Substitutions in a minibinder against an acyl-CoA thioesterase

The target was an acyl-CoA thioesterase from Alphaproteobacteria, with the sequence: MRRNPVMARIDRQRLAAAPLPVVVEIPTRFDDLDTQGHVNNAAATVILQEGRVLFNRAAGLPAMMGRLRTMVASLTIEYVAEMHHPDPVEIGSGILAIGRTSFTIGQCARQNGTPAIFAQAVMVVADETGPVPIPDDLRAAFERLSIA

The starting minibinder, of 65 residues, had the sequence: MRSFRLSILFPSGNEKKELRFEYDGEKLYAVKPDGSLSKDNQEEYYNSLDDEEKKVYERAMKEFQ

The predicted pose of the binder on its target:
């Protein structure tokens, strides 16, 4: 029986298969741990957000935005393994899709080579009037940082 | 502000190239995996980069200052 999910489902094989265009290695902190000694889900979400902020900076987004801003329209997170301290977290990020006013960032967080978290964030570019087309220079930068 | 290491993979001609950086909590520095590039050699390293690598380097330094 073939599955054909219409729901926002993360393509884990794609995100794990190759080095992603922007990889950030961030140290874990003792304060990130839950009572069982694992990085808690809230801390993991913040780490993923840091990965997206650093990805956008690597793409040149702040310099290209002027009066524009980005907003997270949706975020899907799949936790597939526990993460620990003191090992660092490696967060790979890249572009999964570029629409007219939106772009989708895919992420894979790893420790010691093992995938622990997959994420997919839909971002919208907007000004005071609402969503606007992605500027050509930003679109070109994102195209160069697309996931294969 | 948390320290981090950063790797950017980008197309250059018919190959992919990689630049690596570390943020030490105050500044971003280019690095090499073998440890041969120090904070003192940054300008020399930059001058050794090709045009596409320089663009990526300059963007990273501008955005992470």
């Amino acid at each position: 029986m073939r599955r054909n999910p219409v729901m926002a489902r993360i393509d884990r094989q794609r995100l794990a298969a190759a080095p992603l265009p922007v990889v950030v290695e961030i140290p874990t902190r003792f304060d990130d741990l839950d009572t069982q000694g694992h990085v808690n889900n809230a801390a993991a979400t913040v780490i993923l957000q840091e990965g997206r902020v650093l990805f956008n900076r690597a793409a040149g987004l702040p310099a290209m935005m002027g009066r524009l801003r980005t907003m997270v329209a949706s975020l899907t997170i799949e936790y597939v393994a526990e993460m620990h301290h003191p090992d660092p977290v490696e967060i790979g990020s890249g572009i999964l899709a570029i629409g007219r006013t939106s772009f989708t960032i895919g992420q894979c967080a790893r420790q010691n080579g093992t995938p622990a978290i997959f994420a997919q964030a839909v971002m919208v570019v907007a000004d005071e009037t609402g969503p606007v087309p992605i500027p050509d220079d930003l679109r070109a930068a994102f195209e160069r940082l697309s996931i294969a | 502000m948390r320290s981090f290491r950063l790797s950017i993979l980008f197309p250059s001609g018919n190959e992919k190239k990689e630049l690596r950086f570390e943020y030490d909590g105050e500044k971003l520095y280019a690095v090499k995996p073998d440890g041969s590039l120090s904070k003192d050699n940054q300008e020399e390293y930059y001058n050794s980069l090709d045009d596409e690598e320089k663009k990526v380097y300059e963007r990273a330094m501008k955005e992470f200052q």

All structures and binding outcomes described here were computed, and none was measured.

The first mutant, R2W + E63I, was computed to be unfavorable against the starting design, which served as the baseline. The binder's loop residue R2 had formed a salt bridge with target E50 and a hydrogen bond to the backbone of target P27, while E63, in its second helix, had rested against target R57, G60 and P62. The mutant could not be placed reliably, leaving the effect of each lost charge unknown.

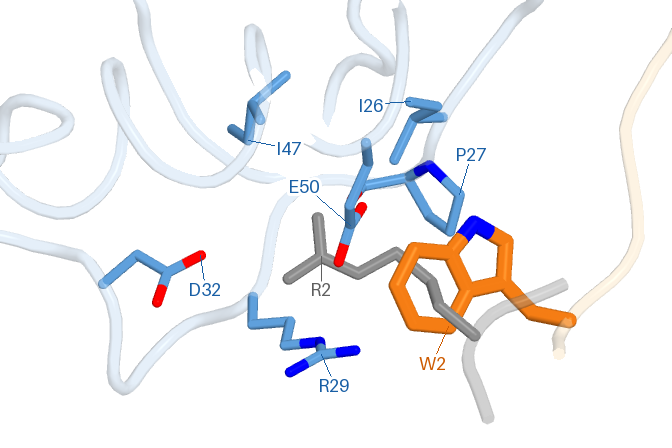
R2W near target P27, R29, D32 and E50, with the old side chain gray, the new one orange and target residues blue. Here and below, any dashes link polar atoms that lie close in one sampled model; some don't hold up in repeat predictions, and the text doesn't count them.

R2P + P11L was predicted to destabilize the complex. Proline could not replace the polar contacts of R2, and P11, in the binder's first strand, had lain against target R144. No dependable binding mode emerged to show which change mattered.

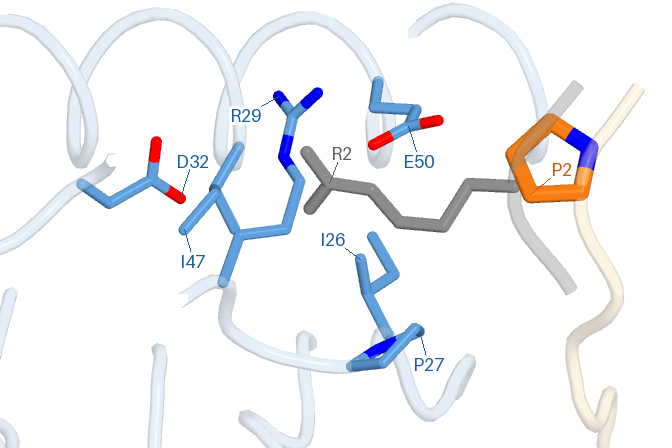
R2P near target P27, R29, D32 and E50.

With F4I alone, the modelled interaction became weaker and the binder's position uncertain. F4, in the first strand, had sat against target V24 and L54. Isoleucine is also hydrophobic, so this patch probably needed the reach or flat face of the ring.

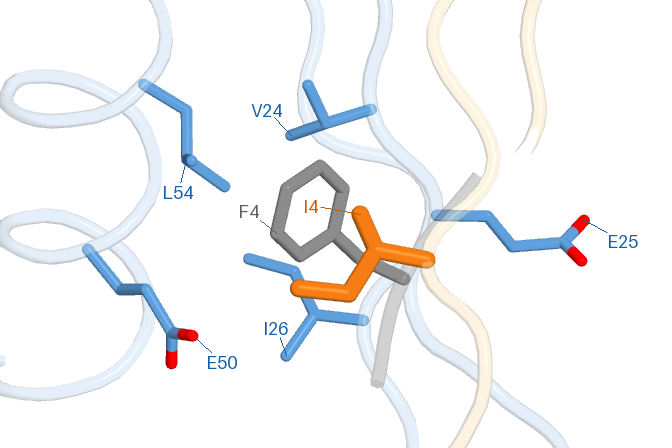
F4I among target V24, E25, I26, E50 and L54.

D50E was predicted to be tolerated, making little difference, and was not kept. Neither acidic side chain made lasting contact with the target from this binder loop.

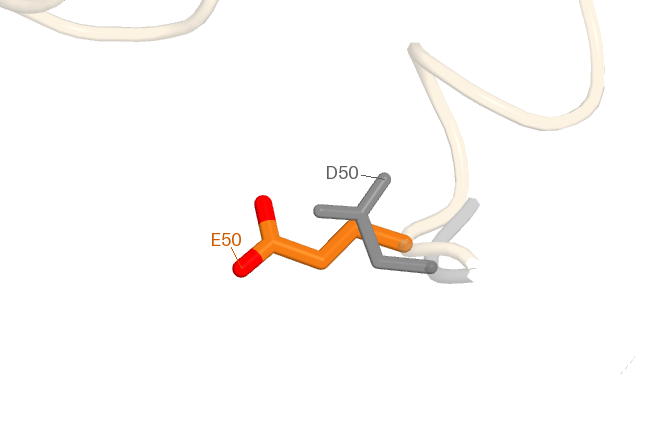
D50E, with no target residue near enough to be drawn.

R2Y + R5V + S7V + E63M was far less likely to bind, by the model. Binder R5 and S7 had paired through their backbones with target strand residues E25 and V23, and R5 had added a salt bridge to E25. Valine generally suits strands, but this mutant gave up the charges behind both arginines' salt bridges and had no reliable placement.

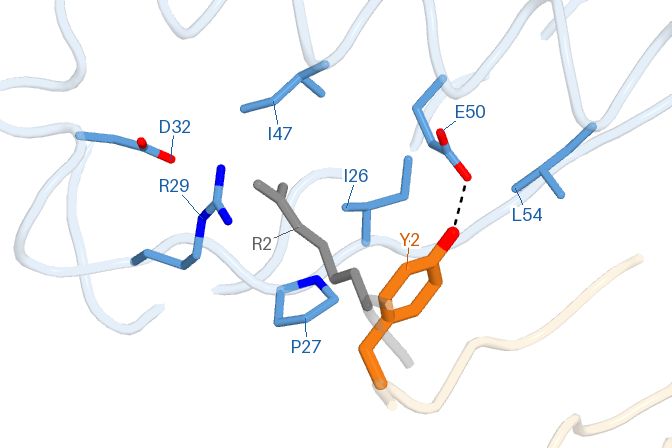
R2Y near target P27, R29, D32, E50 and L54.

P11D + A60V was predicted to be advantageous and became the baseline. D11 lost proline's contact with target R144, whereas V60, in the second helix, just reached target A58, which alanine had not. Binder L6 also settled against A58, suggesting that better hydrophobic filling outweighed the loss.

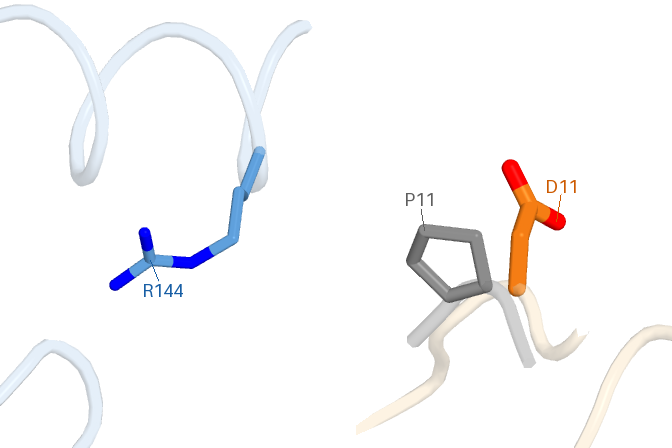
P11D beside target R144.

R5G + D11P + R59G + F64D strengthened the modelled interaction and was carried forward. P11 again met target R144, and the V60 backbone gained a hydrogen bond to target R57. G5 kept the strand pairing without the salt bridge, G59 gave up most of arginine's contact with target A59 and G60, and D64 touched target P62 in place of L54 and R57. With so much contact lost, the gain was not readily explained.

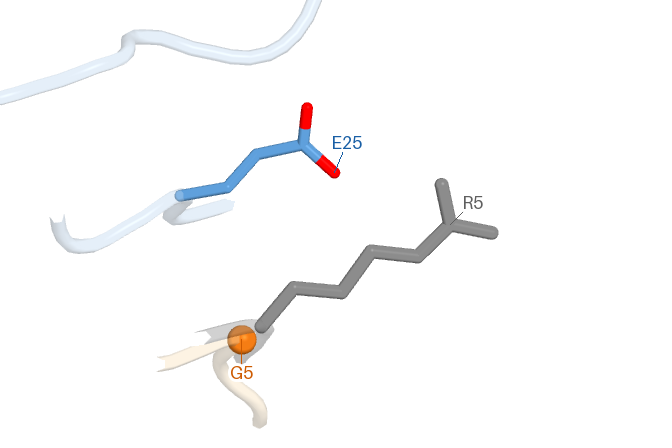
R5G beside target E25.

G59R was predicted to stabilize the complex and entered the baseline. The restored arginine lay along target A58 and G60, and binder P11 and E52 regained a hydrogen bond and a salt bridge, respectively, with target R144, although R2 lost its bridge to target E50. Arginine probably offered more packing surface and a steadier helix than glycine, so the preceding mutant may have improved despite R59G.

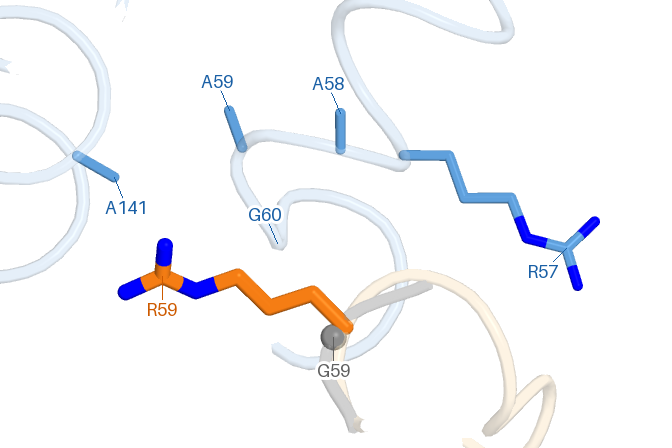
G59R near target R57, A58, A59, G60 and A141.

R2Y + F4I was computed to be strongly unfavorable, and no convincing complex emerged. It removed both the arginine, now bridged to target D32, and the ring covering target V24 and L54, plausibly loosening neighboring anchors at once.

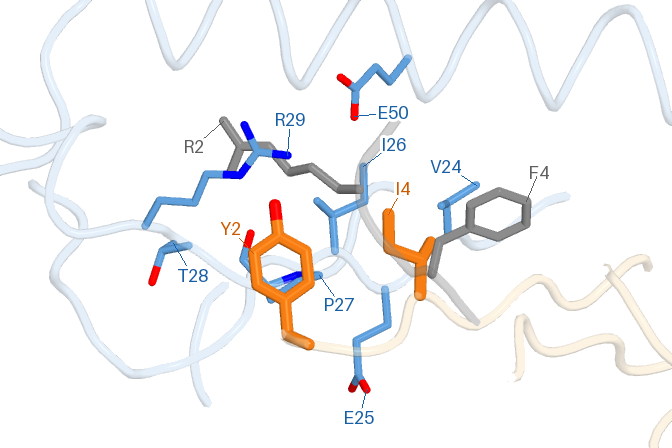
R2Y + F4I laid onto the earlier design's pose, near target V24, I26, P27, R29 and E50.

S3V + G5M + P11Y + L28E made the modelled interaction much weaker. Y11 lost hold of target R144, yet V3 gained packing against target P27, M5 against target E25, and E28, in the third strand, formed a salt bridge with target R57. These contacts did not explain the size of the decline.

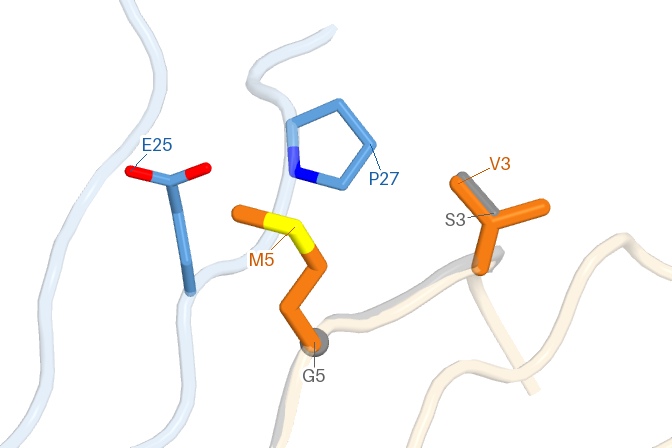
G5M and S3V beside target E25 and P27.

P11L + S38T was predicted to be damaging. L11 did not maintain proline's contacts with target R144, and binder R59 slipped off target A58. Because loop position 38 had no lasting target contact in either form, the loss of proline was the likelier cause.

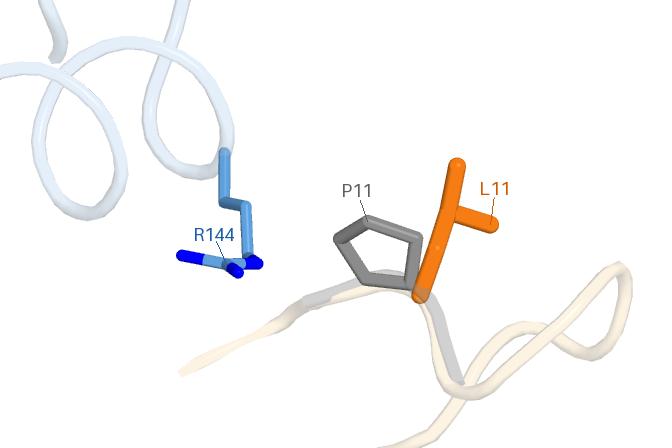
P11L beside target R144.

The reversion V60A left the design less likely to bind, by the model. The backbone hydrogen bond to target R57 survived, but binder R59 lost target A58 and approached the like charge of target R144. This isolated a benefit of valine, perhaps in seating the helix against the target.

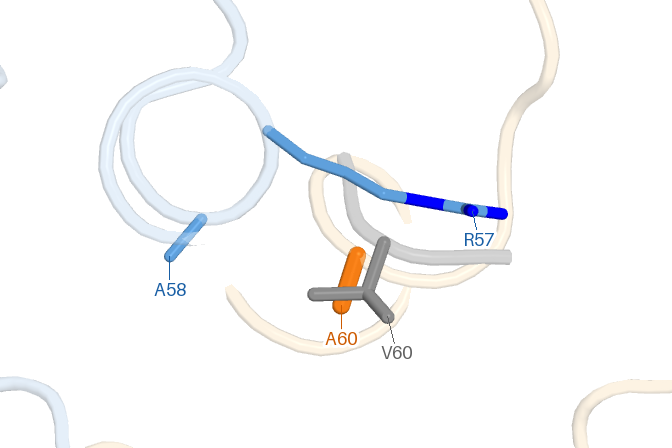
V60A beside target R57 and A58.

I8K + L28K was predicted to destabilize the complex severely, and its placement was uncertain. Binder I8 had rested on target A58, and L28 had grazed target R57. The lysines would presumably have put one positive charge in a nonpolar contact and another beside an arginine.

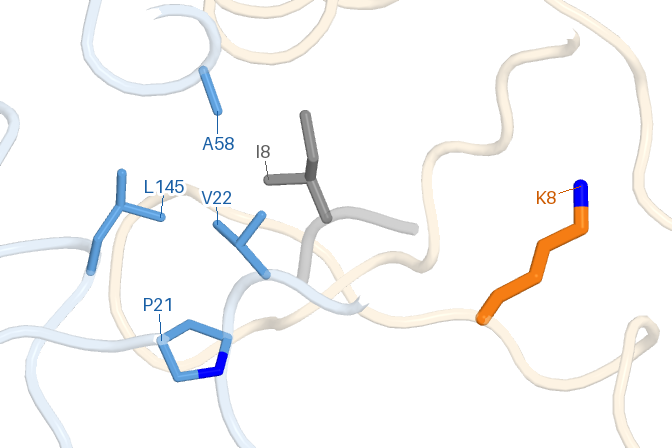
I8K laid onto the earlier design's pose, near target P21, V22, A58 and L145.

L6V + I8V + P11R + E63G was computed to be highly unfavorable. It shortened the hydrophobic side chains facing the target's strand and helix, put arginine where proline had met target R144, and removed a salt bridge between binder E63 and target R57. Without a trustworthy structure or single substitutions, these effects could not be separated.

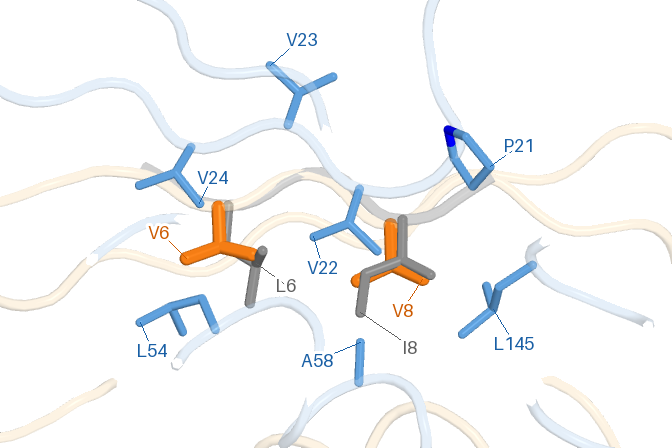
L6V and I8V near target V22, V23, V24, L54 and A58.

With R59Q + V60L, the modelled interaction weakened sharply. Q59 retained target G60 but lost A58, while L60 added packing against target R57 and A58. Leucine may have been too bulky for a site that suited valine, or the loss of arginine may have dominated.

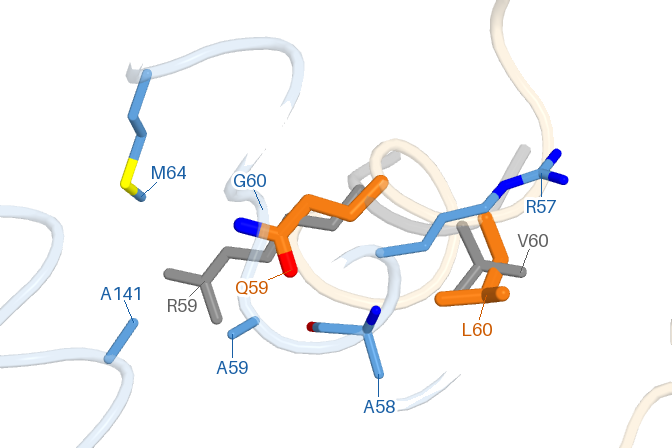
R59Q + V60L near target R57, A58, A59 and G60.

F4I + Q65N was predicted to be very damaging. I4 only brushed target V24 and L54, and binder R2 lost contacts with target I26, P27 and R29. New contacts from binder Y23 and L28 to the target helix did not compensate. Position 65 made no lasting contact before or after, so F4I, already unfavorable alone, was the probable cause.

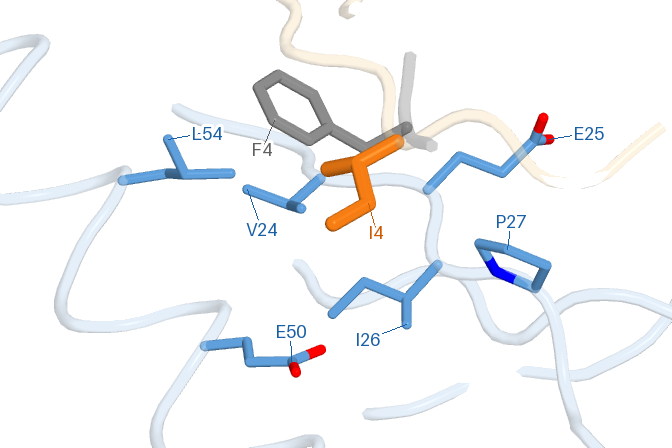
F4I near target V24, I26, P27, E50 and L54.

R2L + F4Y was less likely to bind, by the model. Y4 preserved the packing against target V24 and L54, whereas L2 lost all of arginine's steady contacts, with binder M1 taking over only target I26. This pointed to position 2, although tyrosine at position 4 was not tested alone.

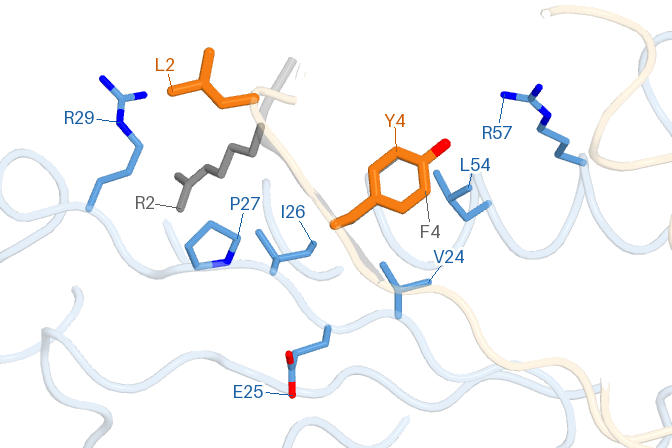
R2L + F4Y near target V24, I26, P27, R29 and L54.

G5R + L9T was computed to be favorable and became the baseline. R5 restored the salt bridge to target E25, T9 kept leucine's backbone hydrogen bond to target P21, and binder R2 regained its bridge to target E50. Charge pairing on top of strand pairing was a plausible explanation, but neither substitution was isolated.

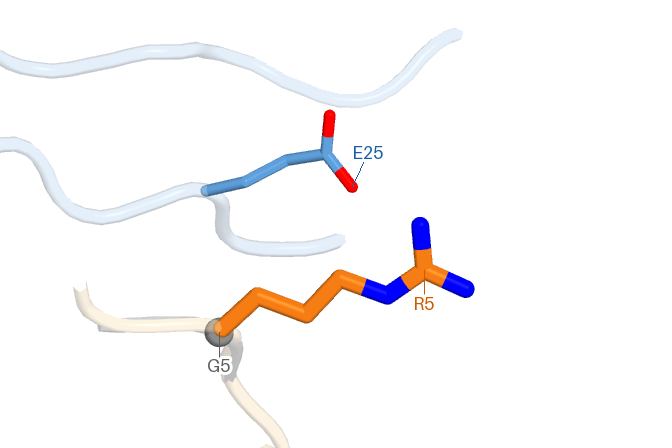
G5R beside target E25.

R5Y + S12W was predicted to destabilize the complex greatly. Y5 kept the backbone pairing with target E25 but exchanged the salt bridge for packing, and binder R2 lost its packing against target E50. W12, like serine, merely grazed target R144. The lost charge pair may have contributed, though these modest changes did not fully explain so large an effect.

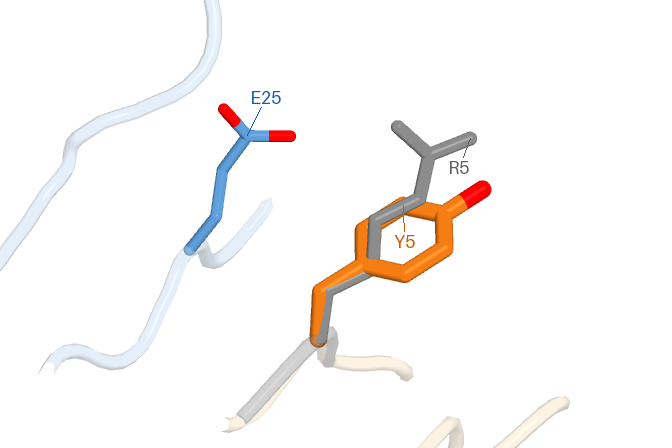
R5Y beside target E25.

The best design overall was therefore the baseline produced by G5R + L9T. It differed from the start by L9T + A60V + F64D, had a confidently modelled interface and was predicted to be far more likely to bind. Its sequence was: MRSFRLSITFPSGNEKKELRFEYDGEKLYAVKPDGSLSKDNQEEYYNSLDDEEKKVYERVMKEDQ

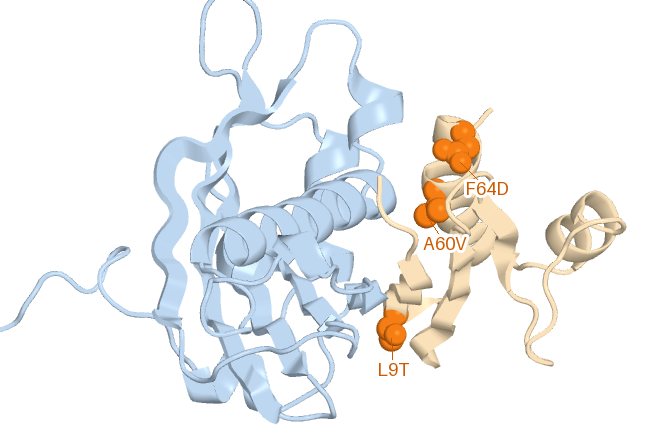
The whole final complex, with the target pale blue, the binder pale orange and side chains that differ from the start as orange spheres.

The predictions favored a binder strand whose backbone paired at positions 5, 7 and 9 with target E25, V23 and P21. Arginine suited the nearby acidic residues, with binder R2 reaching target D32 and E50 and R5 reaching target E25. The nonpolar surface was best served by an aromatic F4 over target V24 and L54 and a hydrophobic I8 against target A58. In the binder's second helix, single substitutions supported arginine over glycine at 59 and valine over alanine at 60, while E63 lay against target R57. Binder E52 and P11 together engaged target R144.

The predictions disfavored isoleucine at position 4 and every mutant that replaced R2, I8 or E63, although those three were changed only in combination. The same caution applied to leucine at 60, large side chains at 11 and hydrophobic ones at 5. Added contacts alone were a poor guide, since several mutants gained them while their modelled interaction weakened.